# Mutations in a minibinder against a RES domain-containing protein

The starting design was a 66-residue helical minibinder modelled against a RES domain-containing protein from a Bacteroidota bacterium.

Starting binder: QIDFAELTKAFMYNAGFPDGDPVEAGADFLREMREEGASEEEIEEFLSYFSESELEKMEEYLEENQ

Target: MFLYRIAQCKFLKDLSGYGAEKFGGRWNTKGVPAIYFSSSLSLSTLELLVNSTENSLIKDICYIKIEIPDNYKLKIFEKKELPNTWNQYPYSTETVEAGTKILNDKKYGGLKIPSAVLPIESYPEEFNIILNPLYEEFKHVKIYTSDKYNPDKRLI

The binder's first helix lay against target Phe11, Tyr18 and Phe23. In the following loop, binder Phe17 rested on target Tyr36, and binder Asp19 formed a salt bridge with target Arg26. The second helix touched target Lys22, Phe23, Asn51 and Thr53, while binder residues 48 to 54 met the target loop around Thr53. All structures and binding effects described here were computed, and none was measured. Each design introduced binder mutations into the parent, meaning the best design so far.

Design 1. Together, p.Leu7His, p.Lys9Glu, p.Phe11Tyr and p.Pro22Tyr were predicted to weaken binding. Binder Leu7 had rested on target Tyr18 and Lys22, binder Phe11 on target Phe23, and binder Pro22 on target Asn51 and Thr53. Reversing the charge of binder Lys9 might have relieved repulsion from target Lys10, but the complex could not be modelled reliably, and no single mutation could be blamed.

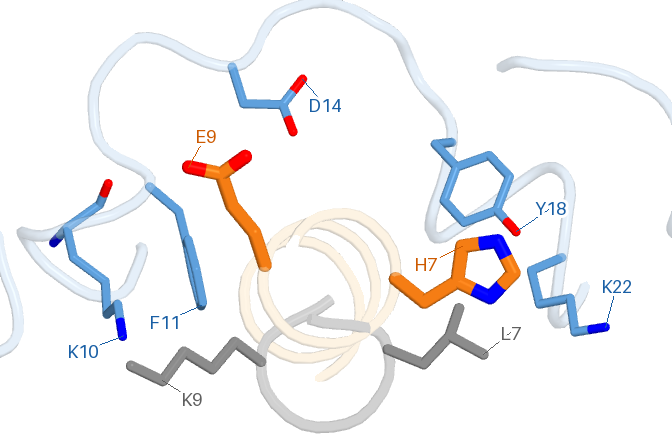
The sites of p.Leu7His and p.Lys9Glu near target Lys10, Tyr18 and Lys22, with old side chains gray, new ones orange and target residues blue. The close-ups each come from a single predicted structure, whose polar contacts are dashed; a bond that most other predictions lack is treated as absent in the text.

Design 2. With p.Glu54Leu, predicted affinity was lower. Binder Glu54 had sat near the like charge of target Glu54, but had also hydrogen-bonded to its backbone. A leucine side chain cannot make that bond, which may have mattered more than the repulsion, although the new pose was uncertain.

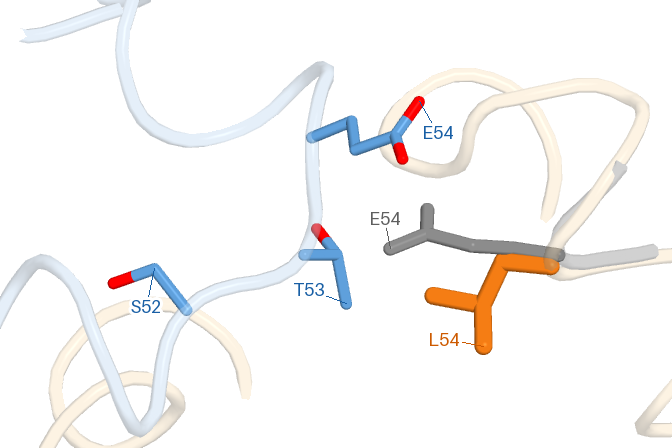
The p.Glu54Leu variant on the parent's pose, beside target Ser52, Thr53 and Glu54.

Design 3. The mutation p.Phe17Ser left predicted binding about unchanged. The ring had packed against target Tyr36, Phe37, Glu47 and Asn128, whereas serine hydrogen-bonded to target Tyr91. The polar contact may have offset the lost packing, or the ring may have contributed little. The parent was kept.

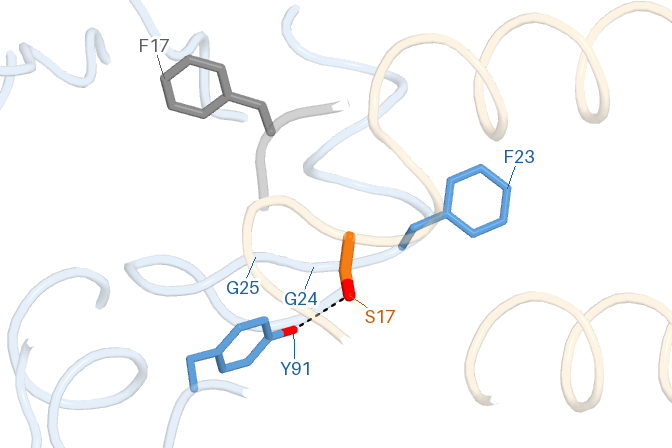
The p.Phe17Ser site with target Phe23 and Tyr91, the parent overlaid on the new pose.

Design 4. With p.Glu32Phe, the modelled interaction got weaker. Binder Glu32 had formed a salt bridge with target Lys22, which phenylalanine cannot do. That was a plausible cost, but there was no dependable pose to confirm it.

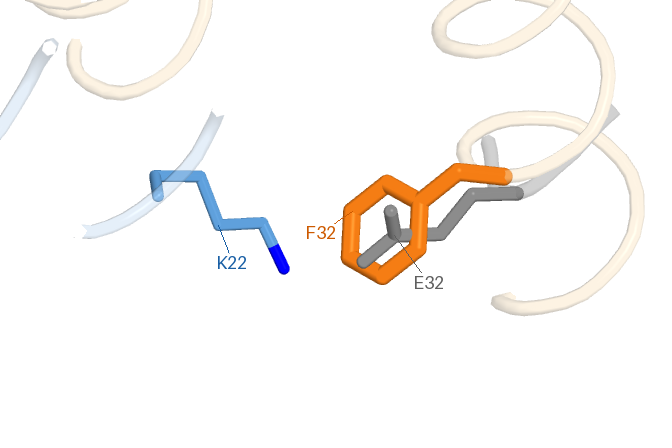
The p.Glu32Phe variant on the parent's pose, beside target Lys22.

Design 5. The pair p.Phe17Ile and p.Phe50Gln was predicted to impair binding. It removed one ring from the patch around target Tyr36 and another from target Thr53. The binder's placement became uncertain, and the two effects could not be separated.

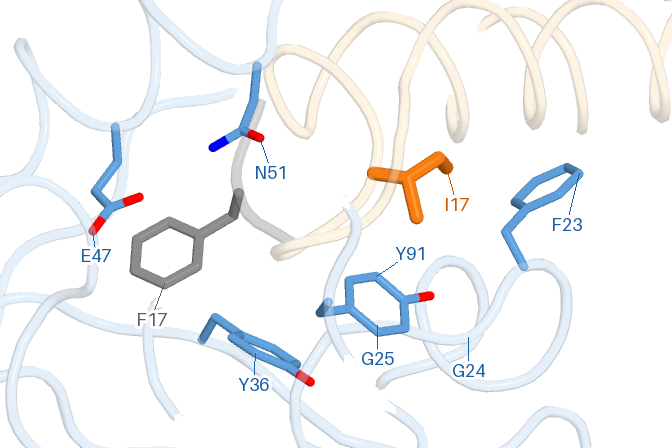
The p.Phe17Ile site on the parent's pose, near target Tyr36, Glu47 and Asn51.

Design 6. After p.Phe17Leu, predicted affinity was about the same, and the parent stayed. The pose was too uncertain to show whether leucine took over the packing on target Tyr36. As with serine, the result suggested that the aromatic ring was dispensable.

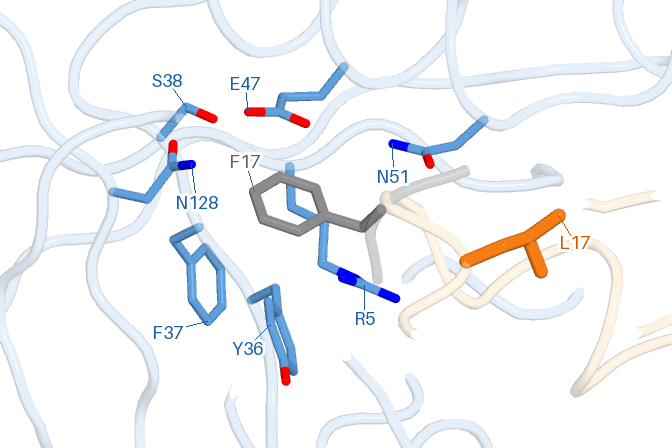
The p.Phe17Leu variant on the parent's pose, near target Tyr36, Phe37 and Glu47.

Design 7. Predicted binding was essentially unchanged by p.Asn14Arg, which was not kept. Asparagine had touched target Gly19 and hydrogen-bonded to the backbone of target Ala20, while arginine only grazed target Phe23 and Gly24. The contacts did not explain why that loss was tolerated.

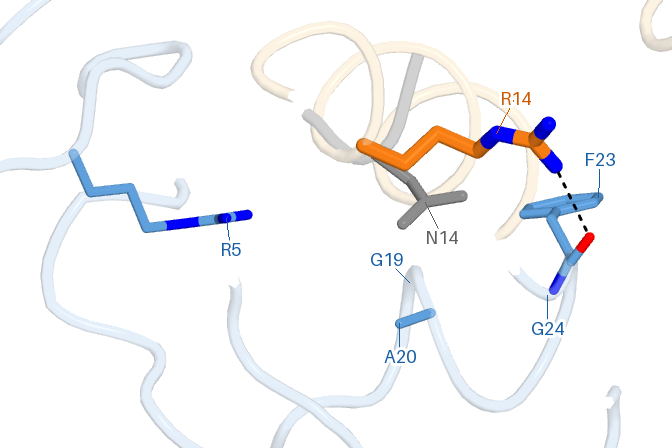
The p.Asn14Arg site beside target Gly19, Ala20, Phe23 and Gly24.

Design 8. Combining p.Gly20Leu and p.Pro22Ile was predicted to improve binding, and this became the parent. Binder Leu20 kept glycine's glancing contacts with target Asn51, Tyr89 and Tyr91 and also brushed target residues 23 to 25. Binder Ile22 stayed on target Thr53 but lacked proline's contact with target Asn51. Such modest changes explained little, though replacing glycine and proline may have altered the backbone's preferred shape.

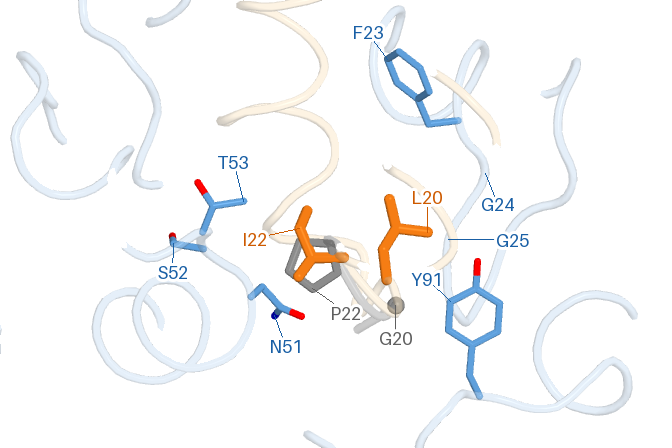
The p.Gly20Leu and p.Pro22Ile sites with target Phe23, Asn51, Thr53 and Tyr91.

Design 9. With p.Gln1Gly and p.Asn14His, the modelled interaction got stronger, and both were carried forward. Binder position 1 made no lasting contact before or after. The parent's Asn14 had packed only on target Gly19, whereas histidine also covered target Ala20 and hydrogen-bonded to the target backbone at Ala20 and Gly24. A compact polar ring plausibly suits that exposed backbone, but it was not tested alone. Elsewhere, binder Glu32 lost its salt bridge to target Lys22.

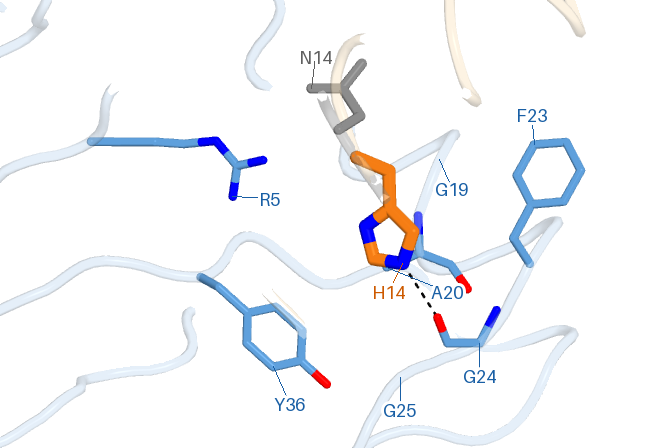
The p.Asn14His site among target Gly19, Ala20, Gly24 and Tyr36.

Design 10. Predicted affinity was much lower with p.Tyr13Arg and p.Phe29Leu. Binder Tyr13 had hydrogen-bonded to target Arg5 and lain against target Ala7, Phe11 and Leu12, while binder Phe29 had met target Phe23. A positive charge beside target Arg5 and reduced aromatic packing were both possible causes, but no reliable pose emerged.

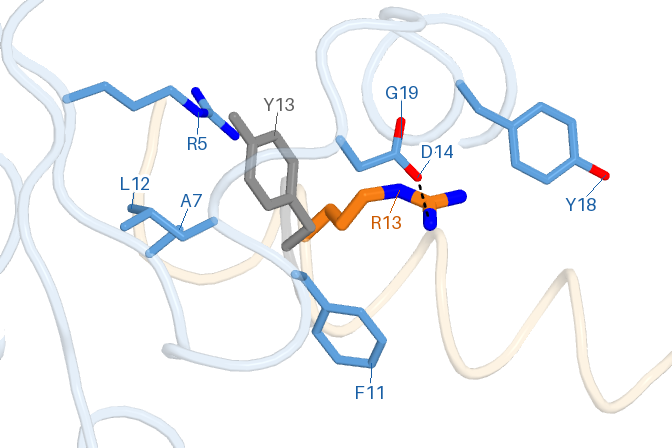
The p.Tyr13Arg site near target Arg5, Ala7, Phe11 and Asp14.

Design 11. The set p.Ala10Gly, p.Tyr13Glu, p.Gly16Phe and p.Phe17Ser was predicted to strengthen binding and became the parent. Where glycine had hardly reached the target, binder Phe16 packed into a hydrophobic patch of target Ile6, Ala7, Leu48, Leu57, Ile58 and Ile61. Binder Glu13 exchanged much of tyrosine's packing for a salt bridge with target Arg5, and binder Ser17 hydrogen-bonded to that arginine while staying against target Tyr36. Binder Gly10 largely withdrew from target Tyr18. The new packing and charge pairing were likely contributors, though neither was isolated.

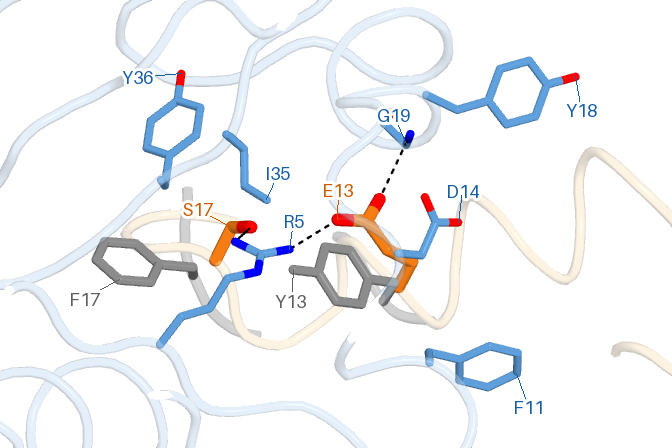
The p.Tyr13Glu and p.Phe17Ser sites with target Arg5, Asp14, Gly19 and Tyr36.

Design 12. With p.Met12Asp and p.His14Leu, predicted binding was sharply reduced. Aspartate put a charge where methionine had lain on target Phe11, and leucine could not reproduce histidine's hydrogen bond to the backbone of target Gly24. Either could have been costly, and the new contacts could not be assigned with confidence.

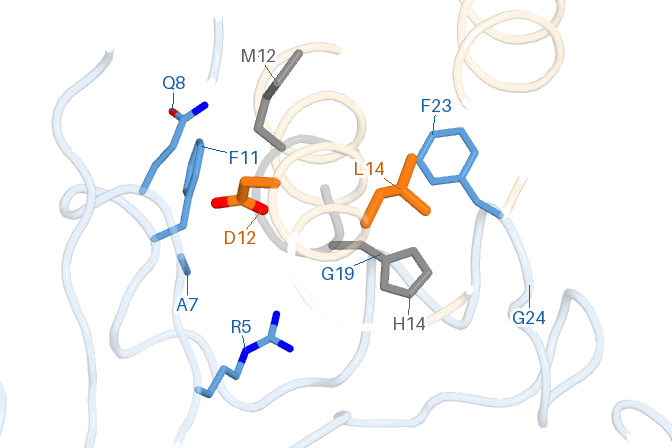
The p.Met12Asp and p.His14Leu sites near target Phe11, Gly19 and Gly24.

Design 13. Predicted affinity was higher with p.Asp21Pro, which was retained. Aspartate had hydrogen-bonded to target Tyr89, whereas proline packed against both target Tyr89 and Tyr91. Proline often sits well on aromatic rings and may also have stiffened the loop. Binder Leu7 gained contact with target Phe23, while binder Phe16 lost touch with target Ile58.

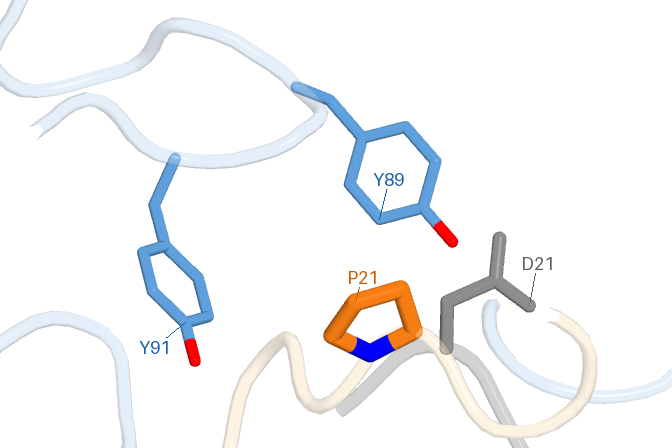
The p.Asp21Pro site beside target Tyr89 and Tyr91.

Design 14. The mutation p.Ser17Glu was predicted to weaken binding greatly. Serine's hydrogen bond to target Arg5 became a salt bridge, and glutamate also bonded to the backbone of target Tyr36, so the local contacts did not explain the result. However, binder His14 left target Tyr36, and binder Tyr49 left target Phe11. Accommodating a longer, charged side chain may have cost more than its bonds returned.

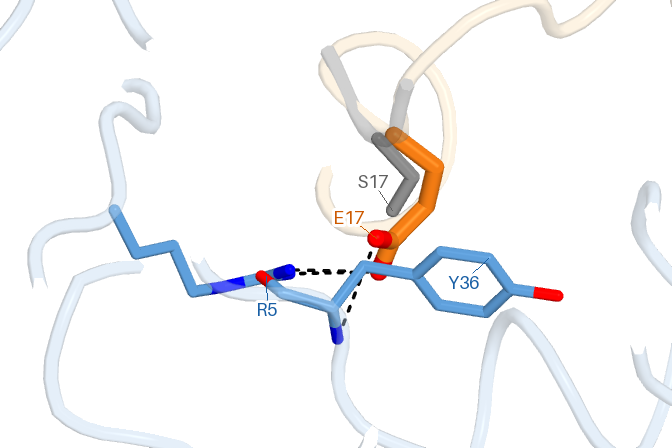
The p.Ser17Glu site beside target Arg5 and Tyr36.

Design 15. With p.Ala15Glu, the modelled interaction got much weaker. Alanine had only skimmed target Asn51. Glutamate gained a hydrogen bond to target Gln8, but binder Phe16 and Ile22 both lost contact with target Leu57, and binder Tyr49 stopped packing on target Lys10. The larger, charged residue probably disturbed the surrounding fit.

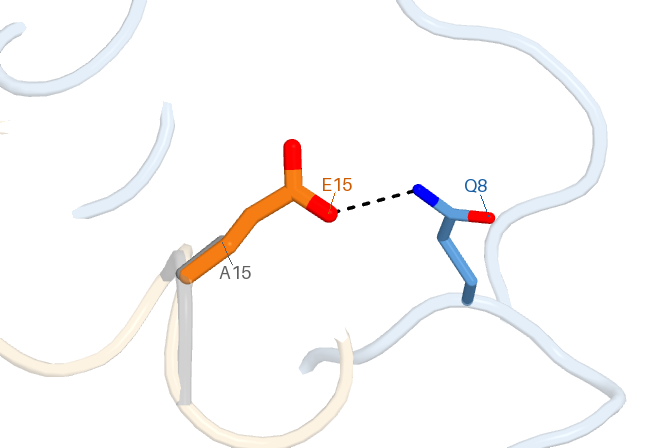
The p.Ala15Glu site beside target Gln8.

Design 16. Together, p.Phe11Val and p.Ser53Asp were predicted to impair binding severely. Valine kept the contact with target Phe23 and added target Tyr18, but binder Leu7 came away from target Lys22 and Phe23. At binder position 53, a hydrogen bond to target Glu54 gave way to an approach between like charges. Repulsion, altered helix packing or both could have been responsible.

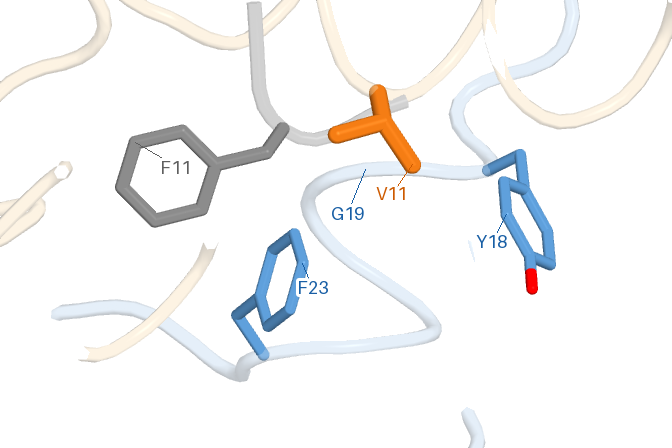
The p.Phe11Val site with target Tyr18, Gly19 and Phe23.

Design 17. Predicted affinity was far lower with p.Met12Gln, p.His14Leu, p.Ser17Tyr and p.Ile22Val. The binder shifted, its Leu14 made no steady contact, and its Tyr17 occupied histidine's former place on target Gly19 and Ala20, giving up serine's bond to target Arg5. Binder Gln12 still met target Phe11, while binder position 22 moved from target Asn51 and Leu57 to Thr53. As in design 12, losing histidine was a possible but unisolated cause.

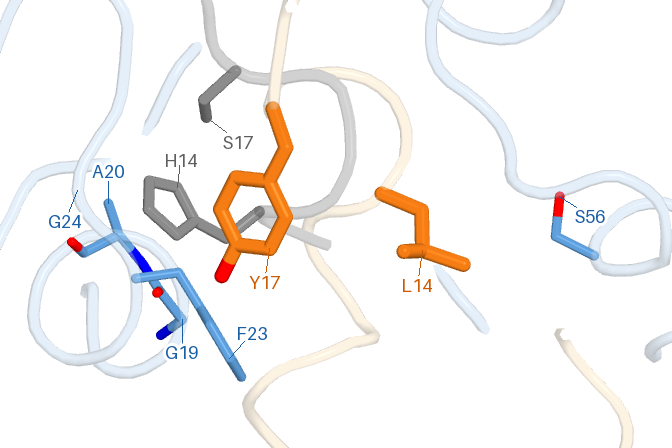
The p.Ser17Tyr and p.His14Leu sites with target Gly19, Ala20 and Gly24, the parent overlaid on the new pose.

Design 18. Predicted binding was improved by p.Pro18Met, which was carried forward. Proline had rested on target Tyr36 and Glu47, whereas methionine lay against target Phe23. Binder Phe16 and Asp19 gained hydrogen bonds to target Asn51, and binder Glu13 moved away from the like charge of target Asp14. A flexible hydrophobic residue may have let the loop settle more favorably.

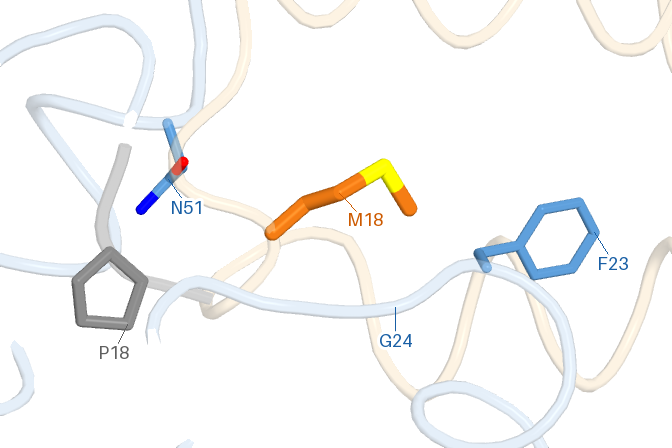
The p.Pro18Met site with target Phe23, Gly24 and Asn51, the parent overlaid on the new pose.

Design 19. With p.Ala15Ser and p.Ser53Thr, predicted binding was about unchanged, and the parent was kept. Serine, like alanine, only brushed target Asn51 and Leu57. Threonine packed on target Glu54 where serine had hydrogen-bonded to it. Small, uncharged replacements appeared to be tolerated, at least as a pair.

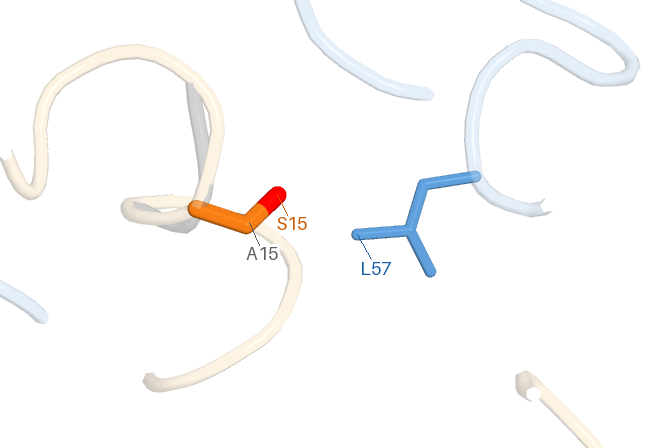
The p.Ala15Ser site beside target Leu57.

Design 18 was the best overall, with a confidently modelled interface and much higher predicted affinity than the start. It carried p.Gln1Gly, p.Ala10Gly, p.Tyr13Glu, p.Asn14His, p.Gly16Phe, p.Phe17Ser, p.Pro18Met, p.Gly20Leu, p.Asp21Pro and p.Pro22Ile.

Final binder: GIDFAELTKGFMEHAFSMDLPIVEAGADFLREMREEGASEEEIEEFLSYFSESELEKMEEYLEENQ

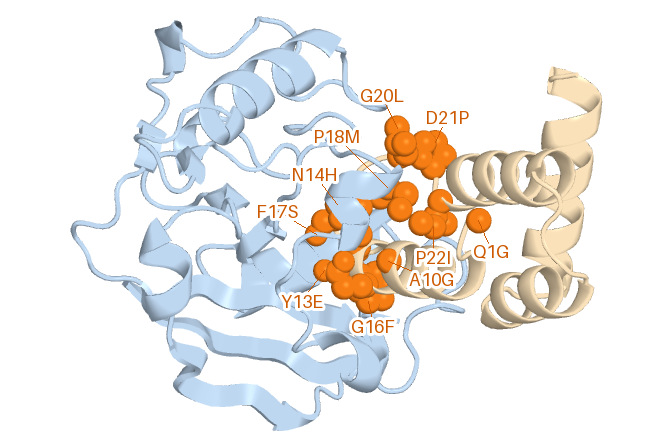
The final complex, with the target pale blue, the binder pale orange and side chains that differ from the start as orange spheres.

The predictions favored an interface carried by the binder's first helix and the loop after it. The preferred combination had an acid at binder position 13 for target Arg5, histidine at 14 for the target backbone around Gly24, an aromatic ring at 16 for the hydrophobic patch around target Leu48 and Leu57, and a small polar residue at 17. These arrived in groups of mutations, so their individual worth remained inferred. The evidence was more direct for methionine at binder position 18, against target Phe23, and proline at 21, against target Tyr89, since each improved predicted binding alone.

Around this core, the favored model kept hydrophobic side chains at binder positions 7, 11 and 29 against target Phe23, at 12 and 49 against target Phe11, and at 22 and 50 against target Leu57. Binder Asp19 paired with target Arg26, and binder Ser51, Ser53 and Lys57 offered hydrogen bonds or positive charge to target Glu54. The predictions argued against glutamate at binder positions 15 and 17, despite the bonds it added, and, in the starting design, against hydrophobic replacements for binder Glu32 and Glu54. On the less direct evidence of combined mutations, they also disfavored aspartate at binder positions 12 and 53, arginine at 13 and leucine at 14.